A phenylalanine at the very start of the target's first helix offers a binder a large, nonpolar ring, with a run of leucines just behind it. The target is a co-chaperone DjlA N-terminal domain-containing protein from Thalassovita, possibly just one domain of it, and the design is a 74-residue minibinder. Every structure and binding change here is a computational prediction, not an observation.

Target sequence: MFANLLSALTGHRHEETLPEPDAAMALGALLVRVAKSNLSYRVEEIRRIDRLLAKIHDLSPVDAAKMRATCEKLEKRAPPTEIFAELIREGVDFDDRLQALEAMWQVVLADGKQSPEQTEIVTRAQHALGLSEADNLTARTRAKQAR

Starting binder: MKKLSEEEKKEILERAEKLIKKYDPNFKYDPEGESFEDAFYDYFAYLLYLVNNNPDIDYDKAMEEFLEILKEIV

Predicted structure:
């Protein structure tokens, strides 16, 4: 980790352009959207996103953080969740999509408010991920147990 | 990588936290239970979020400041 971080910081250039979105970016942007809905986008949420992206896409921790930073820029452009849907369903397998939905519920439940706005964002994400109501119940139950 | 005492690791993490709080005074994070490497990564990951989401923060300056802390490790 430290060597990769040193390389990134000594040779870095501020990234000025967004790449064309793929399944990894679409999933990351959706995760960021859910995490920001809490108004408490903190280290714990960032860590959840980075660890999931690293696992799903076989990335180093530094490369996962860079991918998340790109996903944050993409999410800021506020594309509809449905734009990500095709990319995610074609490019991310079921177990990874279920883990992503669980992570989204972990974020919402950590806030404790579970506002209608947060629930709507996660429900839109569920449908973009191509997951059933039964899958959503599984993900939410797992998120409650992981608390 | 340098051989660091537990006290030196704690001091390095405190420096990283002070850097973050310079840019976000309301920053809250407890690295308790994380390894030194993972805690240091968490500060990097959060700083990266700040510089990409706050146009008032000078990206190059903030990353150079973090690099100076990393040099105490490598």
């Amino acid at each position: 980790m430290f060597a990769n971080l040193l390389s990134a910081l000594t040779g870095h250039r501020h990234e000025e352009t967004l790449p064309e979105p793929d399944a990894a970016m679409a999933l990351g942007a959706l995760l960021v959207r859910v995490a920001k809905s809490n108004l408490s986008y903190r280290v714990e949420e960032i860590r959840r996103i980075d660890r999931l992206l690293a696992k799903i896409h076989d990335l180093s921790p530094v490369d996962a953080a860079k991918m998340r930073a790109t996903c944050e820029k993409l999410e800021k452009r506020a594309p509809p969740t449905e734009i990500f849907a095709e990319l995610i369903r074609e490019g991310v397998d079921f177990d990874d999509r279920l883990q992503a939905l669980e992570a989204m519920w972990q974020v919402v439940l950590a806030d404790g408010k579970q506002s209608p706005e947060q629930t709507e964002i996660v429900t839109r994400a569920q449908h973009a991920l191509g997951l059933s109501e039964a899958d959503n119940l599984t993900a939410r139950t797992r998120a409650k147990q992981a608390r | 990588m340098k051989k660091l005492s537990e006290e030196e690791k704690k001091e390095i993490l405190e420096r990283a936290e002070k850097l973050i709080k310079k840019y976000d005074p309301n920053f809250k994070y407890d690295p308790e239970g994380e390894s030194f490497e993972d805690a240091f990564y968490d500060y990097f990951a959060y700083l990266l979020y700040l510089v990409n989401n706050n146009p008032d923060i000078d990206y190059d300056k903030a990353m150079e400041e973090f690099l100076e802390i990393l040099k105490e490790i490598v």

At the outset, the binder's second and third helices gather around target F2, L5, L6 and L9. The second helix also runs along target V43, I46, A65 and A69, while binder E34 and D42 form salt bridges with target R47. Substitutions always refer to the binder, and each variant is made from, and compared with, the best design so far.

Q: What is the predicted effect of I73M on binding?

A: Neutral. In the binder's third helix, methionine touches target F2 just as isoleucine does, so either nonpolar chain seems to serve. Elsewhere, binder Y41 trades its hydrogen bonds to target D50 and the P61 backbone for one to the M1 backbone. The starting design stays.

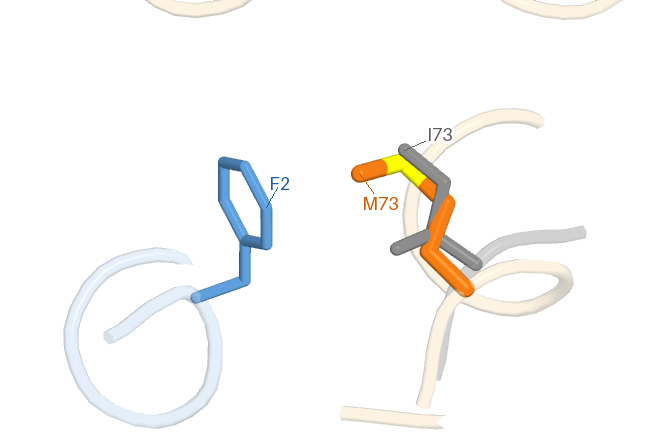
I73M beside target F2, with the old side chain in gray, the new one in orange and the target in blue. Here and below, any dashes link polar atoms that lie close in one sampled model; only those that persist from model to model count as bonds in the text.

Q: Briefly, what is E37V+Y41P+N53K expected to do to binding?

A: It is expected to diminish it greatly, and the model cannot place this variant reliably. Before the change, binder E37 lies against target M1 and F2, binder Y41 hydrogen-bonds to target D50 and the P61 backbone, and binder N53 to target E72. Proline removes the tyrosine's hydroxyl and may disrupt the second helix, but no substitution can be singled out.

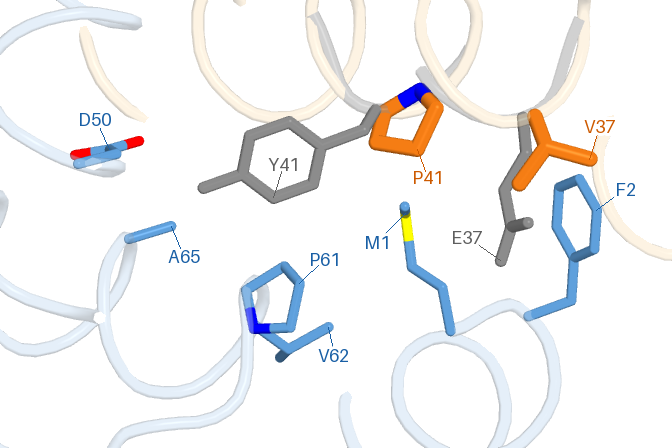
Y41P and E37V laid onto the earlier design's pose, near target M1, F2, D50 and P61.

Q: What's the likely effect of A45F?

A: Likely a large loss in binding, with no dependable bound structure. Binder A45, midway along the second helix, hydrogen-bonds to target R68 through its backbone. That close approach probably leaves too little room for a phenyl ring.

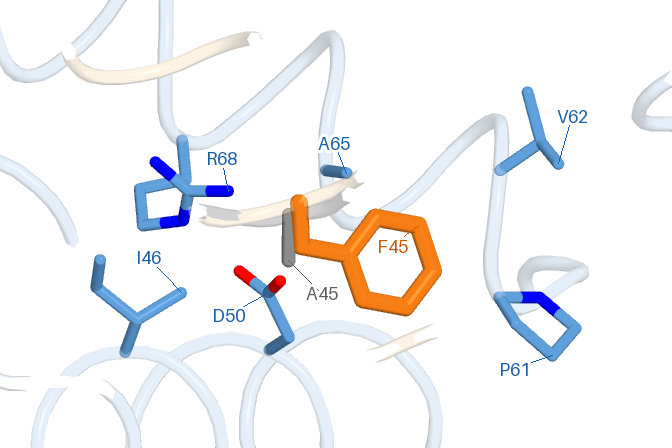
A45F among target I46, D50, A65 and R68.

Q: Would D42E+L48F+I73V make the binder bind any differently from the best design so far?

A: Yes, far more weakly by prediction, and its position on the target becomes uncertain. Originally, binder D42 pairs with target R47, L48 rests on target A65 and A69, and I73 meets target F2. A longer acid could misalign the salt bridge, or a ring could crowd the alanines; this variant cannot separate the causes.

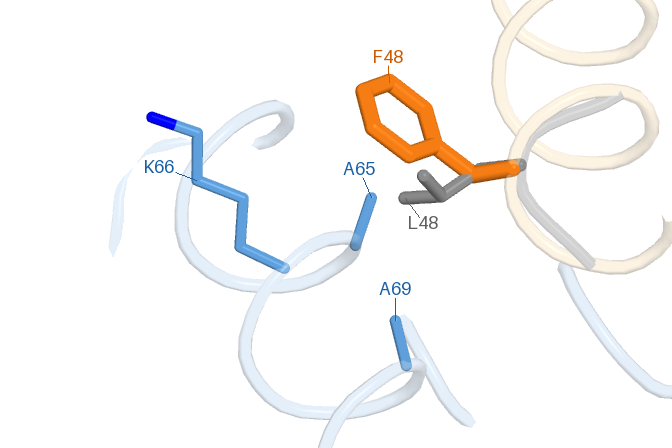
L48F laid onto the earlier design's pose, beside target A65, K66 and A69.

Q: What is the computed effect of D42Q on binding?

A: Negative. Glutamine still reaches target R47, but the aspartate's salt bridge and its contact with target V43 are gone. A neutral amide cannot offset arginine's charge, which probably explains the drop. New contacts from binder F44 and L48 do not make up for it, so D42 stays.

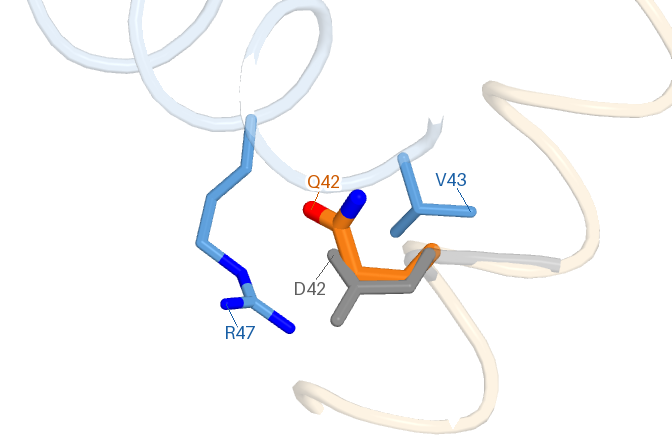
D42Q with target V43 and R47.

Q: In short, what is the expected effect of F36W+L48I+N52Q?

A: It is expected to diminish binding. Binder W36 keeps the contact with target F2, and Q52 adds a hydrogen bond to target K73. However, I48 only grazes target A65 and A69, which leucine covers. Binder F40 also loses target L5, and binder Y41 its hydrogen bond to the target P61 backbone. Looser packing may outweigh the new bond, though the blame cannot be divided.

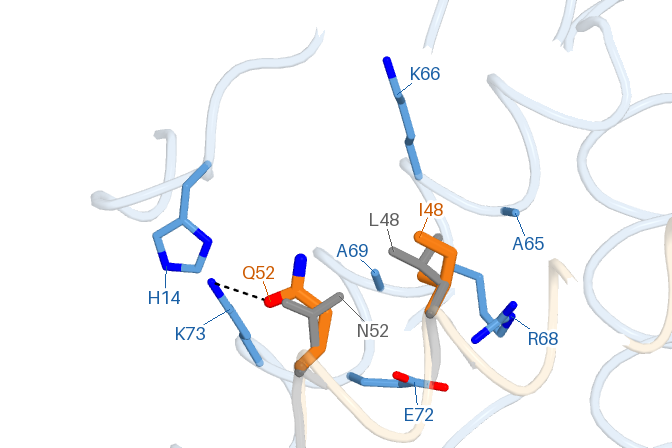
N52Q and L48I along target A65, R68, A69 and K73.

Q: What is F44W likely to do?

A: Likely bring a gain in binding. In the binder's second helix, phenylalanine touches target L5, whereas tryptophan spans L5, V62 and A65. The larger ring appears to fill nonpolar space between the target's first helix and the helix bearing V62. This variant becomes the best design so far.

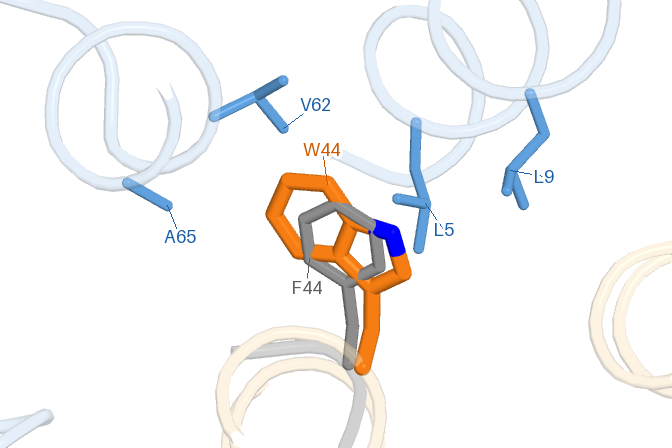
F44W among target L5, L9, V62 and A65.

Q: Would E34M+L67K+I73V change how the binder holds the target?

A: Yes, it is predicted to bind more strongly. In the F44W design, binder loop residue E34 only brushes target R47 and R51, while methionine settles against R47. Binder K67 touches target L6 and L9 in place of leucine's L9 and T10, plausibly using its hydrocarbon stem. Binder V73 keeps target F2, and V74 now reaches it too.

The gain comes despite lost hydrogen bonds from binder Y29 to target R47 and binder E37 to the target M1 backbone. This variant alone cannot assign the credit, and all three substitutions are carried forward.

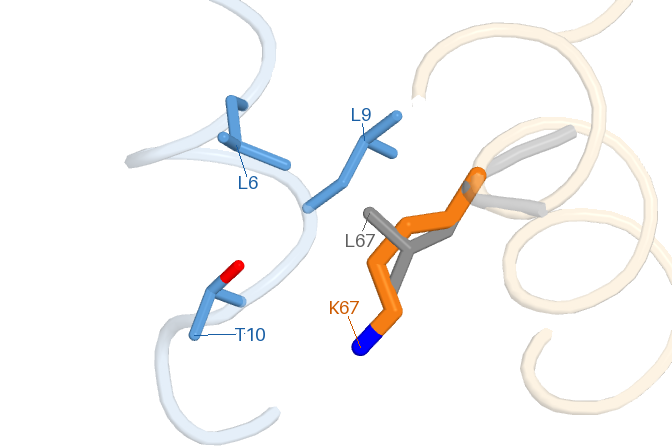
L67K beside target L6, L9 and T10.

Q: What is the modelled effect of A45I on binding?

A: Negative. Isoleucine keeps the backbone hydrogen bond to target R68 and adds contacts with target V43, I46 and R47. Yet binder F27 loses target V43, and binder F36 loses target F2. Taken with A45F, this suggests that bulk here pushes other parts of the interface apart. Alanine stays.

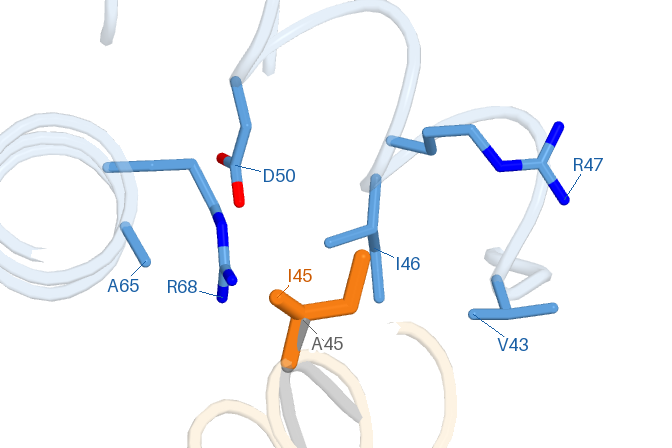
A45I among target V43, I46, R47 and R68.

Q: A short answer, please: how is E37Q+Y49D+K67E expected to affect binding?

A: It is expected to diminish it sharply, leaving no trustworthy bound arrangement. Beforehand, binder E37 touches target M1 and F2, Y49 lies against target Y41 and I46, and K67 against target L6 and L9. Aspartate replaces a broad ring with a short acid near target E72, a plausible problem, but either other substitution could contribute.

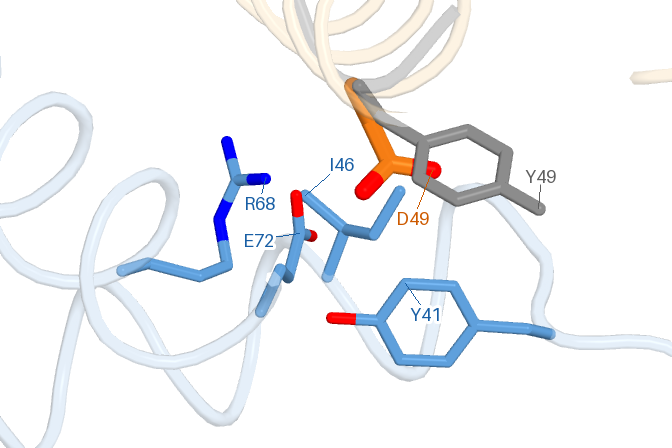
Y49D laid onto the earlier design's pose, near target Y41, I46, R68 and E72.

Q: What's the likely result of E37I?

A: Likely a loss in binding. Isoleucine touches target M1 and F2 just as glutamate does, so the contacts do not explain it. Glutamate may suit the helix better, or favor the positive charge at the target's N-terminus. E37 stays.

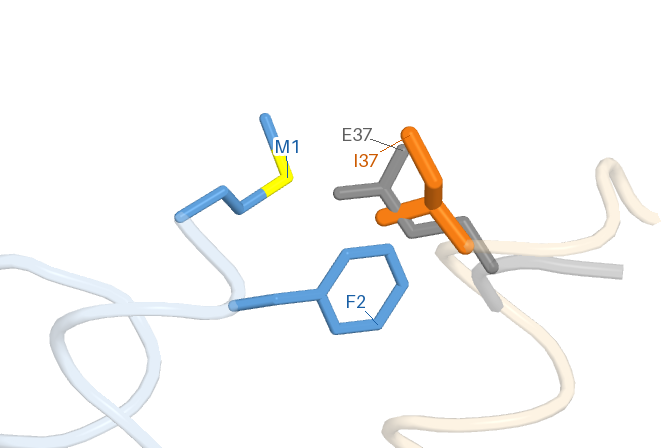
E37I beside target M1 and F2.

Q: Would K3N leave the binder binding any differently?

A: Yes, more strongly, the model predicts. Neither lysine nor asparagine makes lasting contact with the target from this loop at the binder's N-terminus. Far along the chain, binder N53 gains a hydrogen bond to target K36, but the link is unclear and any effect is presumably indirect. K3N joins the best design so far.

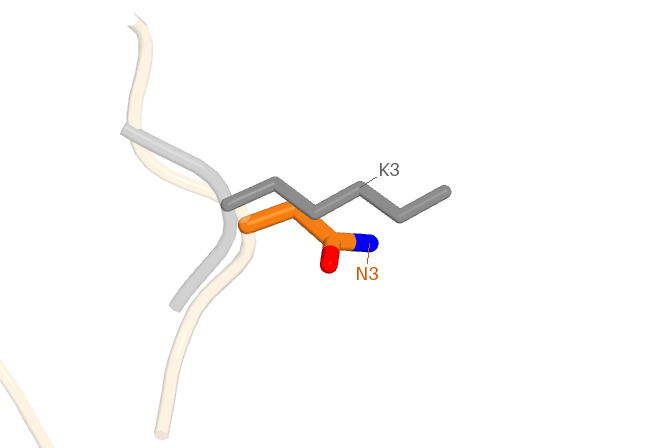
K3N, with no target residue close enough to be drawn.

Q: What is V73L predicted to do to binding?

A: Weaken. Leucine meets target F2 as valine does, while binder Y41 loses some contact with target D50. Every residue modelled in contact at binder position 73 reaches F2, so that contact does not explain the preference. Valine stays.

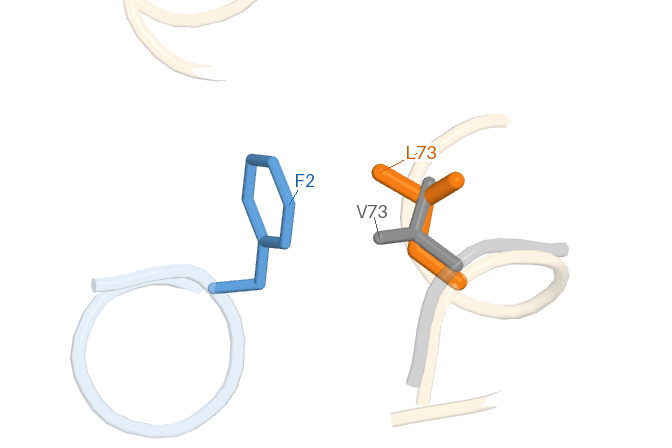
V73L beside target F2.

Q: Put briefly, what is the expected effect of Y49R?

A: It is expected to diminish binding severely, and the model finds no convincing way to seat the binder. Tyrosine's ring lies against target Y41 and I46. A flexible, charged arginine probably covers that nonpolar surface poorly, and may be repelled by nearby target R68.

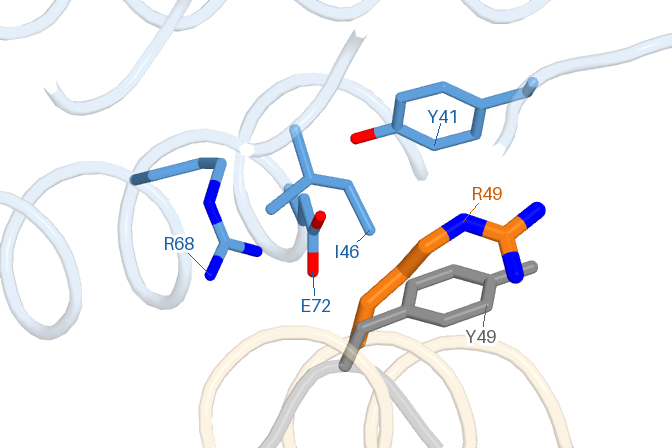
Y49R near target Y41, I46, R68 and E72.

Q: What is the likely effect of Y49W?

A: Likely a large loss in binding. Tryptophan still touches target Y41 and I46, but binder N52 exchanges its contact with target K73 for a backbone hydrogen bond to K76, and binder N53 loses its bond to target K36. The bigger ring may displace this end of the helix. With arginine also failing, the site seems to need tyrosine's particular size and shape, and Y49 stays.

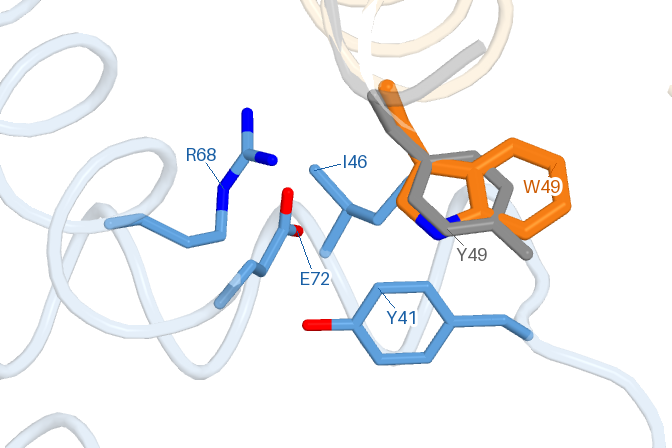
Y49W near target Y41, I46, R68 and E72.

Q: Would M34E make any difference to binding?

A: Yes, the binder is predicted to bind more weakly. Restoring glutamate replaces methionine's contact with target R47 by a glancing approach to R47 and R51. This isolates one part of E34M+L67K+I73V and supports a contribution from methionine. A nonpolar chain along arginine's stem seems worth more here than an opposite charge that fails to pair.

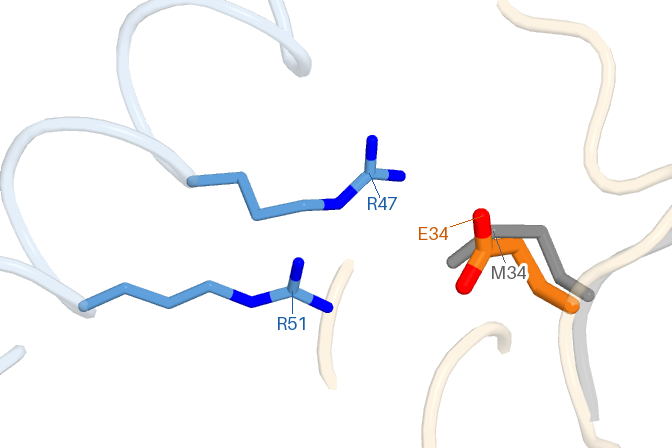
M34E beside target R47 and R51.

The best design overall carries K3N+E34M+F44W+L67K+I73V. It is predicted to bind far better than the starting design, with a confidently modelled interface.

Final binder: MKNLSEEEKKEILERAEKLIKKYDPNFKYDPEGMSFEDAFYDYWAYLLYLVNNNPDIDYDKAMEEFKEILKEVV

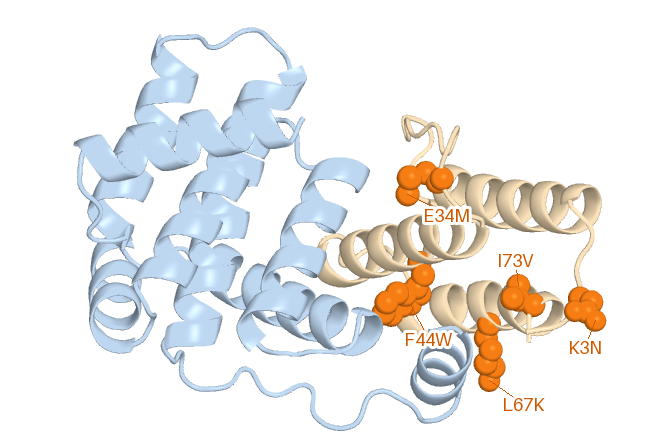
The whole final complex, with the target in pale blue, the binder in pale orange and the side chains that differ from the start as orange spheres.

The predictions favor a binder that wraps target F2, L5, L6 and L9 in nonpolar groups, here from binder F36, F40, M63, L70, V73, V74 and the stem of K67. They favor a large ring at binder position 44, bridging target L5, V62 and A65, and tyrosine at 49, against target Y41 and I46. Around target R47, they prefer aspartate at binder position 42 for the salt bridge and methionine at 34 for packing. Binder Y41, N52 and N53 supply hydrogen bonds and L48 covers the target's alanines, though none is tested alone.

The changes to avoid, by these predictions, are bulk at binder position 45, a neutral amide at 42, arginine or tryptophan at 49, isoleucine at 37 and leucine at 73. Added bulk is favored where the target appears to have space for it, and disfavored where it costs neighboring residues their contacts.